Fitting a minibinder to the acidic face of a pyrin domain

A protein surface rich in aspartate and glutamate poses an awkward chemical problem. Its carboxylates are comfortable in water, and a binder that covers them has to make up for the water it displaces. The site here, on a pyrin domain-containing protein from the fish group Percomorphaceae, mixes such acidic side chains with an exposed tryptophan, a leucine and some arginines.

The target sequence is: MMSEDLLNTLEDLGDEEFNKFKWFLQQTDVIQGPMTIKKSRLETTSRWDTVDLMVQTYRLSGAVEVTRRVLKRIGRNDLLCAENKRRTAAQDPD

The starting design, a minibinder of 94 residues, is: SRIIRRLRREIAILQKEWRKYHKQIKKIEREIRRLRDAWHAVKALPPSPESERILRLLRREIRRLKRIKARIRAKARAVFREVMKVKARLRAAQ

A model of the two together, with the target as the first chain:
């Protein structure tokens, strides 16, 4: 997973959901690590800057895992596996 | 400084370009979803020469749109990489 994939995910969030995403980045129980990202660093950050900050803080693999956890908390697991929602009862046309 | 202002302007232009491609990709994904739904609806009908022709036409159009999406995604990825390069230059200048 590339950092652009994280950006695509955050761009698919509505503004209210994105604000919730940033709030969860501050919560130690979600992050499950020694570092959370402080409110002051997140308060005005764009989706682009948030991806940069997550990768800087957690490295790419850590940022992916944190994103997965936060998406679960906000009820947007559908964004993790966009292709998983294909109908499978019959042969897909593609 | 003058260099910092120029780099920030370049980043903003590139981010806008990336978002243009992102919107095009989302439009194509919506159309693909509509065609997949239509394909499944026709697939549920009793087989006939007419229904089989429609299934082939839908599959062909879905594949065409997927190719266009892939091309636009490659352009978006190139722009994303350019944003990251310019951001690195901005960090070095600060």
């Amino acid at each position: 997973m590339m950092s652009e994939d994280l950006l695509n995910t955050l761009e698919d969030l509505g503004d209210e959901e994105f604000n919730k995403f940033k709030w969860f980045l501050q919560q130690t129980d979600v992050i499950q690590g020694p570092m959370t990202i402080k409110k002051s660093r997140l308060e005005t950050t764009s989706r682009w800057d948030t991806v940069d900050l997550m990768v800087q803080t957690y490295r790419l693999s850590g940022a992916v895992e944190v994103t997965r956890r936060v998406l679960k908390r906000i009820g947007r697991n559908d964004l993790l596996c966009a292709e998983n929602k294909r109908r499978t009862a019959a042969q897909d046309p593609d | 400084s003058r260099i910092i202002r120029r780099l920030r302007r370049e980043i903003a232009i590139l981010q806008k370009e990336w978002r243009k491609y992102h919107k095009q990709i989302k439009k194509i994904e919506r159309e693909i979803r509509r065609l997949r739904d239509a394909w499944h609806a026709v697939k549920a009908l009793p087989p006939s020469p007419e229904s089989e022709r429609i299934l082939r036409l839908l599959r062909r159009e879905i594949r065409r749109l997927k190719r266009i999406k892939a091309r636009i995604r490659a352009k978006a990825r190139a722009v994303f990489r350019e944003v990251m390069k310019v951001k690195a230059r901005l960090r070095a200048a600060q």

Every structure and outcome below comes from computational prediction, with no binding measured. A script chooses the changes, and each trial applies them to the best design so far, called the template. The binder meets the target with two helices.

The first trial is Q15F, in the binder's first helix, where Gln15 rests against the target's Trp48. For the binder carrying Q15F, predicted association with the target is disfavored relative to the template, so Gln15 stays. The phenylalanine reaches both Leu7 and Trp48 of the target, but the binder's Trp18 loses its own contact with Trp48 and picks up the target's Asn8. The new ring may be competing with its neighbor for the same nonpolar patch.

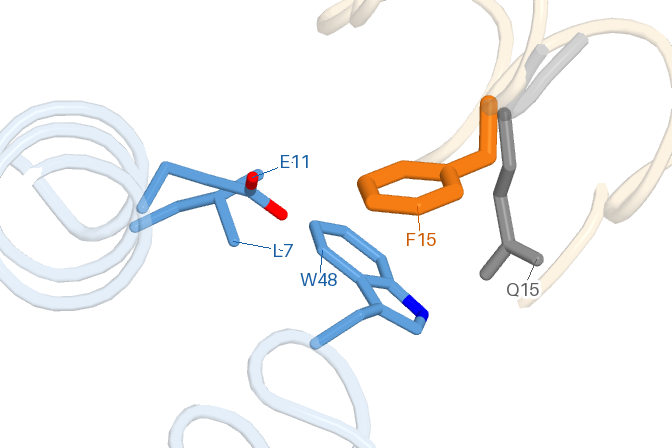
Q15F is shown with the old side chain in gray, the new one in orange, and the target's Leu7, Glu11 and Trp48 in blue. The close-ups each come from a single predicted structure, whose polar contacts are dashed; some don't hold up in repeat predictions, and the text doesn't count them.

Next, D37E lengthens an acidic side chain farther along the first helix, where Asp37 has no lasting contact with the target. The variant is predicted to be affinity-preserving, and the template is left as it is. Glu37 finds no steady partner either, so keeping the charge and adding a methylene probably matters little here.

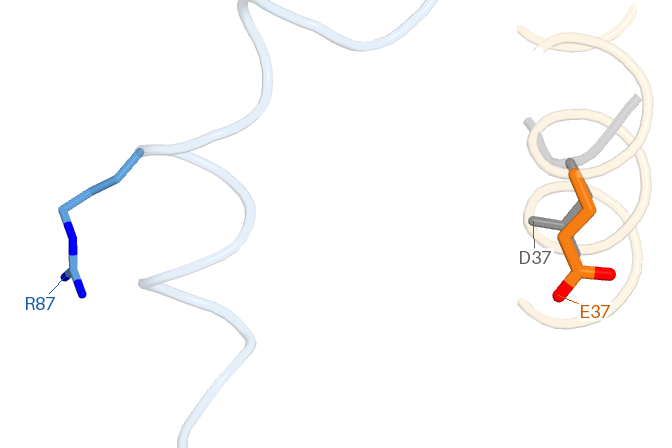
D37E is shown with the target's Arg87.

Q15I replaces the glutamine lying on the target's Trp48 with a branched hydrocarbon. This change is expected to lower affinity for the target and is dropped. Ile15 still touches Trp48, while the binder's His22 loses a hydrogen bond to the target's Asn8. As with phenylalanine, a greasier side chain brings no benefit, perhaps because its shape alters how the helix sits.

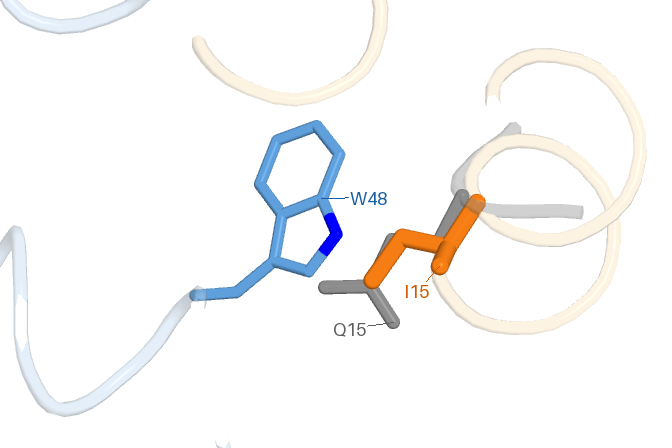
Q15I is shown beside the target's Trp48.

K26R exchanges one positive residue for another in the first helix, where Lys26 forms a salt bridge with the target's Asp12. With K26R, modelled association is favored over the template, and this variant becomes the new template. Arg26 bridges to both Asp12 and Glu83 of the target and lies against its Arg86. That brings like charges close together, but the binder's Glu29 also gains a salt bridge to Arg86. Arginine's broad guanidinium group can serve several partners, and the resulting network of charges plausibly outweighs the repulsion.

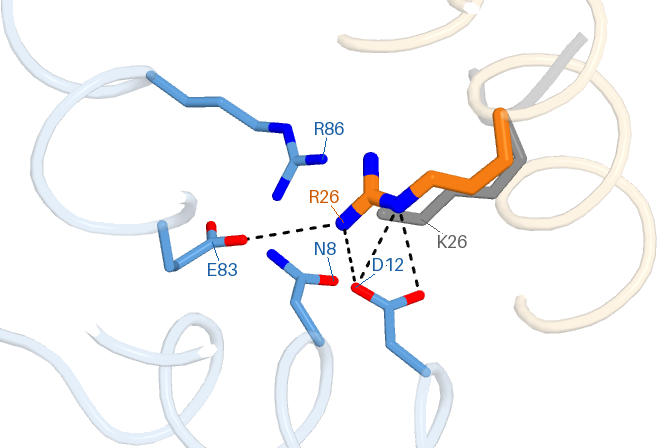
K26R is shown among the target's Asn8, Asp12, Glu83 and Arg86.

Q15K puts a positive charge where the binder's Gln15 meets the target's Trp48. The variant is predicted to be affinity-lowering and is not kept. Lys15 maintains the Trp48 contact and adds a salt bridge to the target's Asp49, so the contacts alone do not explain the loss. An exposed ion pair may simply fail to repay the cost of taking water away from its charges.

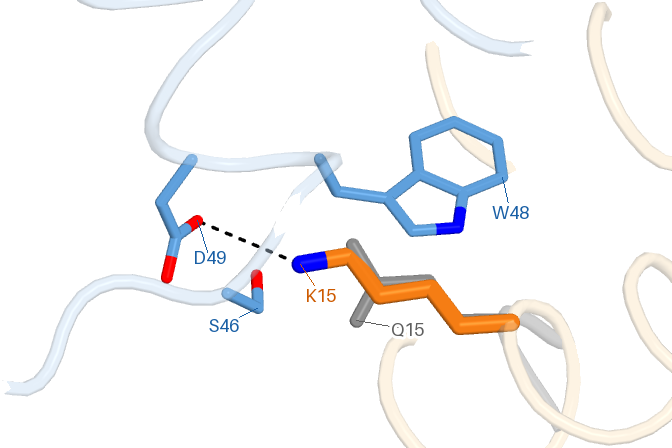
Q15K is shown with the target's Ser46, Trp48 and Asp49.

The next trial combines H22Y and M84Q. The binder's His22 hydrogen bonds to the target's Asn8 and Asp12 and leans on Glu11, while Met84, in the second helix, touches the target's Trp48. Together the changes are expected to raise affinity, and both enter the template. Tyr22 gives up Asn8, keeps the Asp12 bond and the Glu11 packing, and gains a hydrogen bond to the backbone of Glu11. Gln84 only grazes the target's Trp48 and Asp52. This trial alone cannot divide the credit.

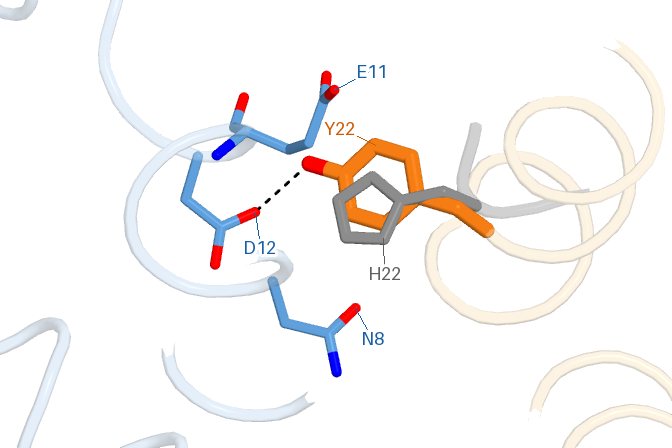
H22Y is shown with the target's Asn8, Glu11 and Asp12.

Y22H then puts histidine in place of the tyrosine bonded to the target's Glu11 and Asp12, leaving the binder's Gln84 alone. Predicted association is strongly disfavored relative to the template, so Tyr22 remains. His22 recovers its earlier contacts, including the target's Asn8, but lacks the backbone hydrogen bond. This isolates position 22: with Gln84 present, tyrosine is much preferred, possibly because its longer reach lets it fasten onto the target's main chain, which moves less than a side chain does.

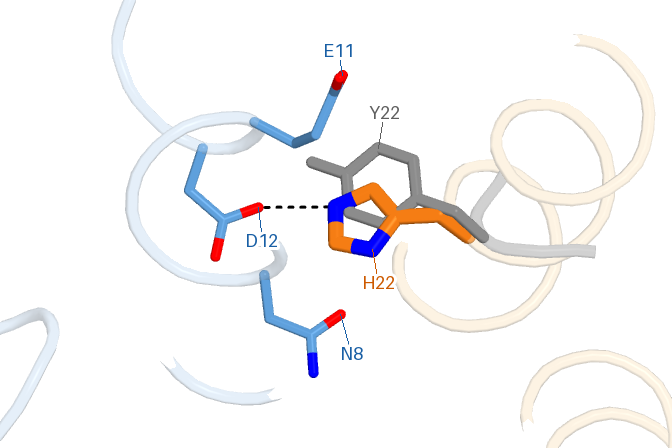
Y22H is shown with the target's Asn8, Glu11 and Asp12.

Q15I now comes paired with R36Y, both in the first helix. Gln15 sits on the target's Trp48, and Arg36 just brushes Pro93 in the target's tail. The pair is predicted to be sharply affinity-lowering and is discarded. No reliable bound arrangement emerges, so there are no new contacts to read. Q15I was unfavorable alone in an earlier template and may contribute, but the share due to R36Y is unknown.

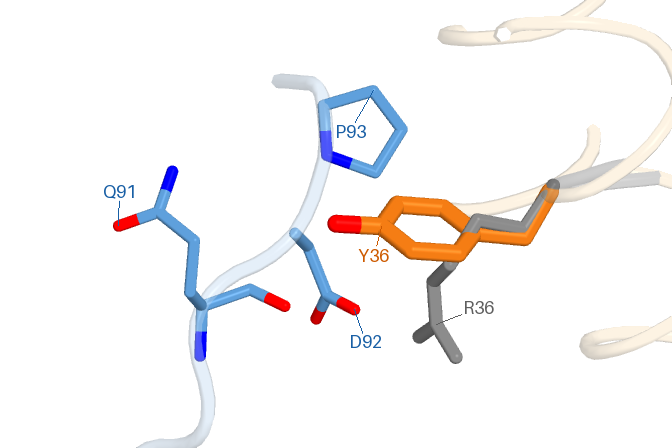
R36Y is shown near the target's Gln91, Asp92 and Pro93, with the variant laid onto the earlier design's pose.

W18L changes a first-helix tryptophan that hydrogen bonds to the target's Glu4 and nestles against Glu4, Leu7, Asn8, Glu11 and Trp48. It is expected to lower affinity greatly, and Trp18 is retained. The variant cannot be placed on the target with confidence. Leucine is hydrophobic too, but it has neither the broad face of an indole nor its hydrogen-bonding NH, and a partly polar patch like this probably uses both.

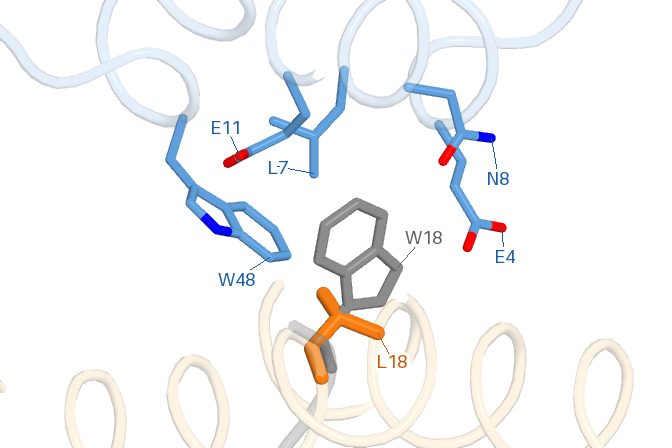
W18L is overlaid on the earlier design's pose, with the target's Glu4, Leu7, Asn8, Glu11 and Trp48.

In the second helix, F80L and Q84M are tried together. Phe80 lies across the target's Ser3, Glu4, Leu7 and Trp48, and Gln84 has only glancing contact with Trp48 and Asp52. For this binder, computed association is heavily disfavored, and neither change is kept. Its position on the target is uncertain. Since methionine at 84 was compatible with earlier templates, loss of the aromatic ring is the likelier cause, although the trial does not separate them.

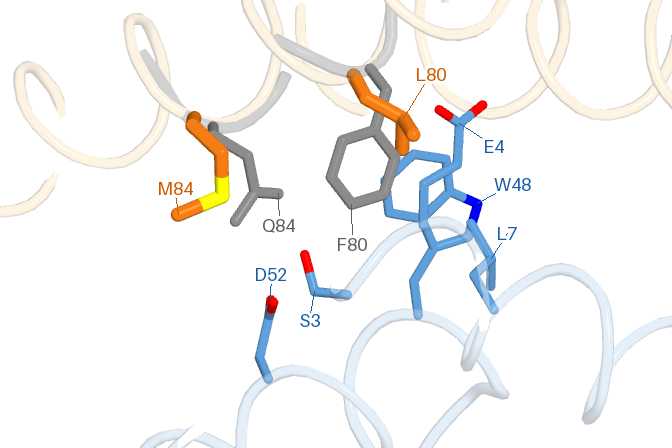
F80L and Q84M are overlaid on the earlier design's pose, with the target's Ser3, Glu4, Leu7, Trp48 and Asp52.

R26H alters the binder arginine that pairs with the target's Asp12 and Glu83, close to its Arg86. The variant is predicted to be strongly affinity-lowering, so Arg26 stays. No dependable complex is modelled. Histidine is shorter and mostly uncharged at neutral pH, so it probably cannot link those carboxylates. That reading also fits lysine, which had the charge but engaged only Asp12.

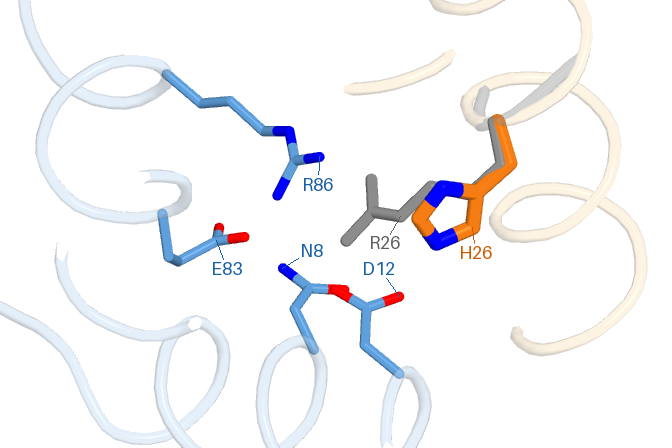
R26H is laid onto the earlier design's pose, among the target's Asn8, Asp12, Glu83 and Arg86.

R59Y places an aromatic ring in the second helix, where Arg59 now makes only a light contact with the target's Asp94. The change is expected to reduce affinity by a wide margin and is set aside. The prediction yields no trustworthy binding geometry, and so faint a contact does not explain so large an effect. Losing a positive charge near the target's acidic tail is one possibility.

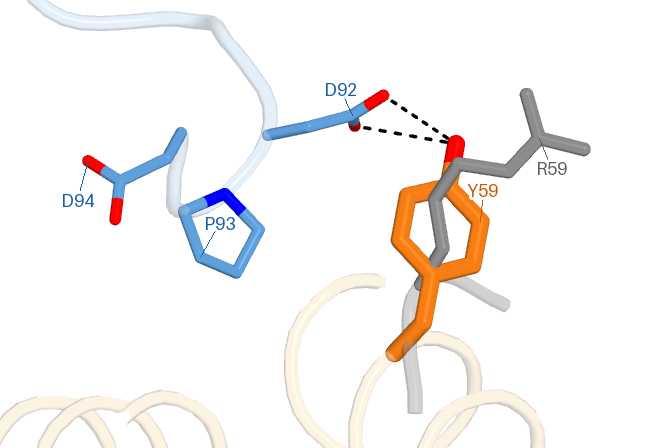
R59Y is shown with the target's Asp92, Pro93 and Asp94.

F80K swaps the binder's ring on the target's Ser3, Glu4, Leu7 and Trp48 for a flexible, charged chain. Predicted association falls far below that of the template, which keeps Phe80. Again the binder has no convincing placement. Even with the target's Glu4 nearby, this spot seems to need a broad nonpolar surface against Leu7 and Trp48, in line with the variant that carried leucine here.

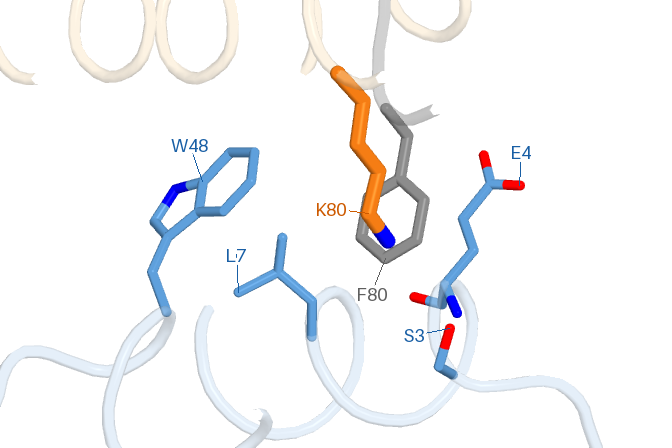
F80K is shown with the target's Ser3, Glu4, Leu7 and Trp48.

R36N and W39V put smaller side chains into the first helix. In the template, Arg36 skims the target's Pro93, and Trp39 no longer has a steady target contact. The variant is computed to be severely affinity-lowering and is not carried forward. No bound structure can be assigned with confidence, and the old contacts leave the result unexplained. Asparagine and valine are both relatively poor helix formers, so the binder's own structure might suffer.

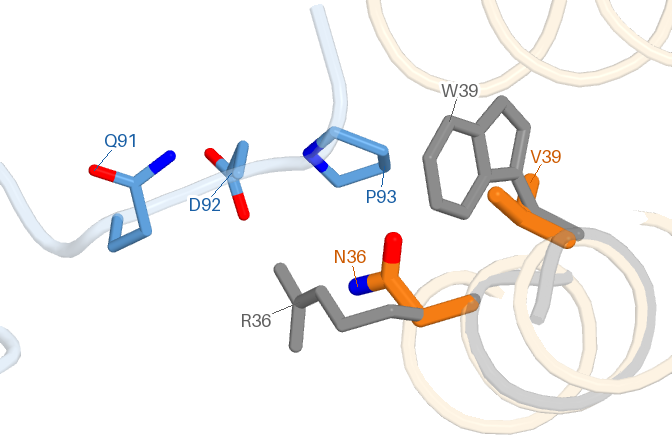
R36N and W39V are laid onto the earlier design's pose, near the target's Gln91, Asp92 and Pro93.

A76K lengthens a second-helix residue whose methyl group scarcely reaches the target's Glu4. This change is expected to raise affinity, and it joins the template. Lys76 forms a salt bridge with Glu4 and a hydrogen bond to the target's Asn8. The likely advantage is that lysine reaches polar partners that alanine could not use, while giving up almost nothing.

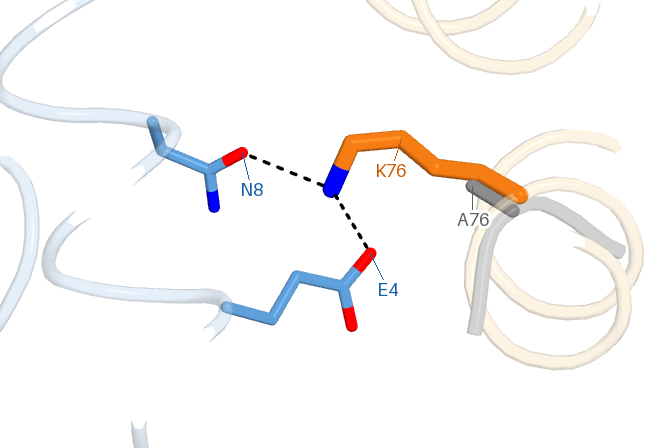
A76K is shown with the target's Glu4 and Asn8.

Q15K is tried on this updated template, where Gln15 still rests on the target's Trp48. Modelled association is strongly disfavored, and glutamine is kept. Lys15 touches Trp48 but this time forms no salt bridge, and the binder's Tyr22 loses a hydrogen bond that it makes in the template to the backbone of the target's Asp12. An unpaired charge and a small shift along the helix could both contribute.

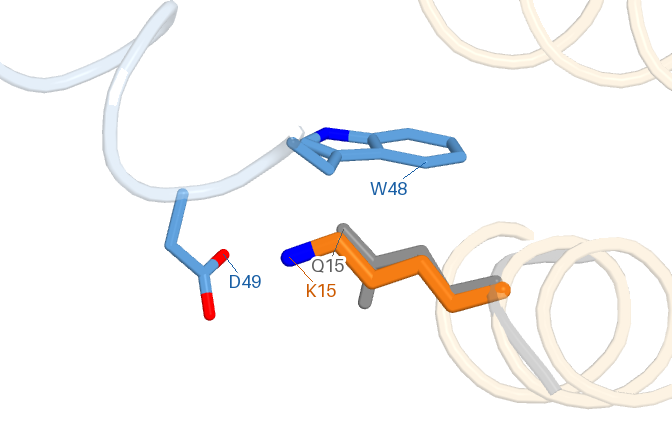
Q15K is shown with the target's Trp48 and Asp49, with the old binder laid onto the new pose.

D37E also returns, with the binder's Asp37 still lacking a steady partner on the target. The variant is predicted to be affinity-preserving, and the template keeps Asp37. Glu37 likewise makes no lasting contact, which suggests that this position lies outside the working interface.

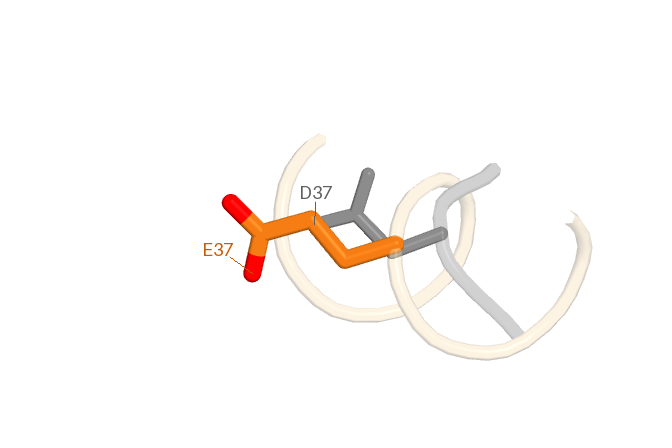
D37E is shown with no target residue close enough to be drawn.

The best design overall carries H22Y, K26R, A76K and M84Q. It is predicted to bind far better than the starting design, and its interface is modelled with confidence.

Its sequence is: SRIIRRLRREIAILQKEWRKYYKQIRKIEREIRRLRDAWHAVKALPPSPESERILRLLRREIRRLKRIKARIRAKKRAVFREVQKVKARLRAAQ

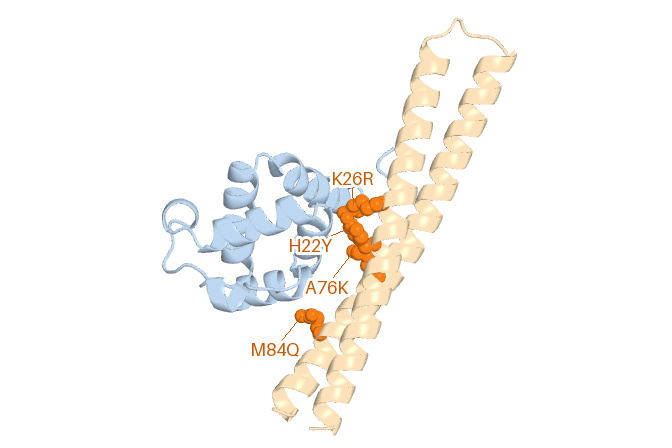
The whole final complex is shown with the target in pale blue, the binder in pale orange, and the side chains that differ from the start as orange spheres.

For this target, the predictions favor a binder that covers the nonpolar patch with aromatic rings. The binder's Trp18 and Phe80 lie against the target's Leu7 and Trp48, with the binder's Val83 also on Trp48, and every variant that removes either ring fares far worse. Beside them, binder position 15 does better with glutamine than with phenylalanine, isoleucine or lysine, even when a replacement adds a contact. Position 22 prefers tyrosine to histidine, apparently for its hydrogen bonds to the target's backbone at Glu11 and Asp12.

Around that center, the predictions favor long, positive side chains placed within reach of particular carboxylates: arginine at binder position 26 for the target's Asp12 and Glu83, and lysine at 76 for its Glu4. The binder's Arg19, Arg77 and Lys87 pair with the target's Glu11, Glu4 and Asp52 respectively, and its Glu29 answers the target's Arg86, though none of these four was varied. The things to avoid are lysine at binder positions 15 or 80, a short and mostly neutral residue at 26, and the assumption that a residue with little contact is free to change. Position 37 tolerates either acid, but the variants that alter Arg59, or Arg36 together with Trp39, lose much of their predicted affinity.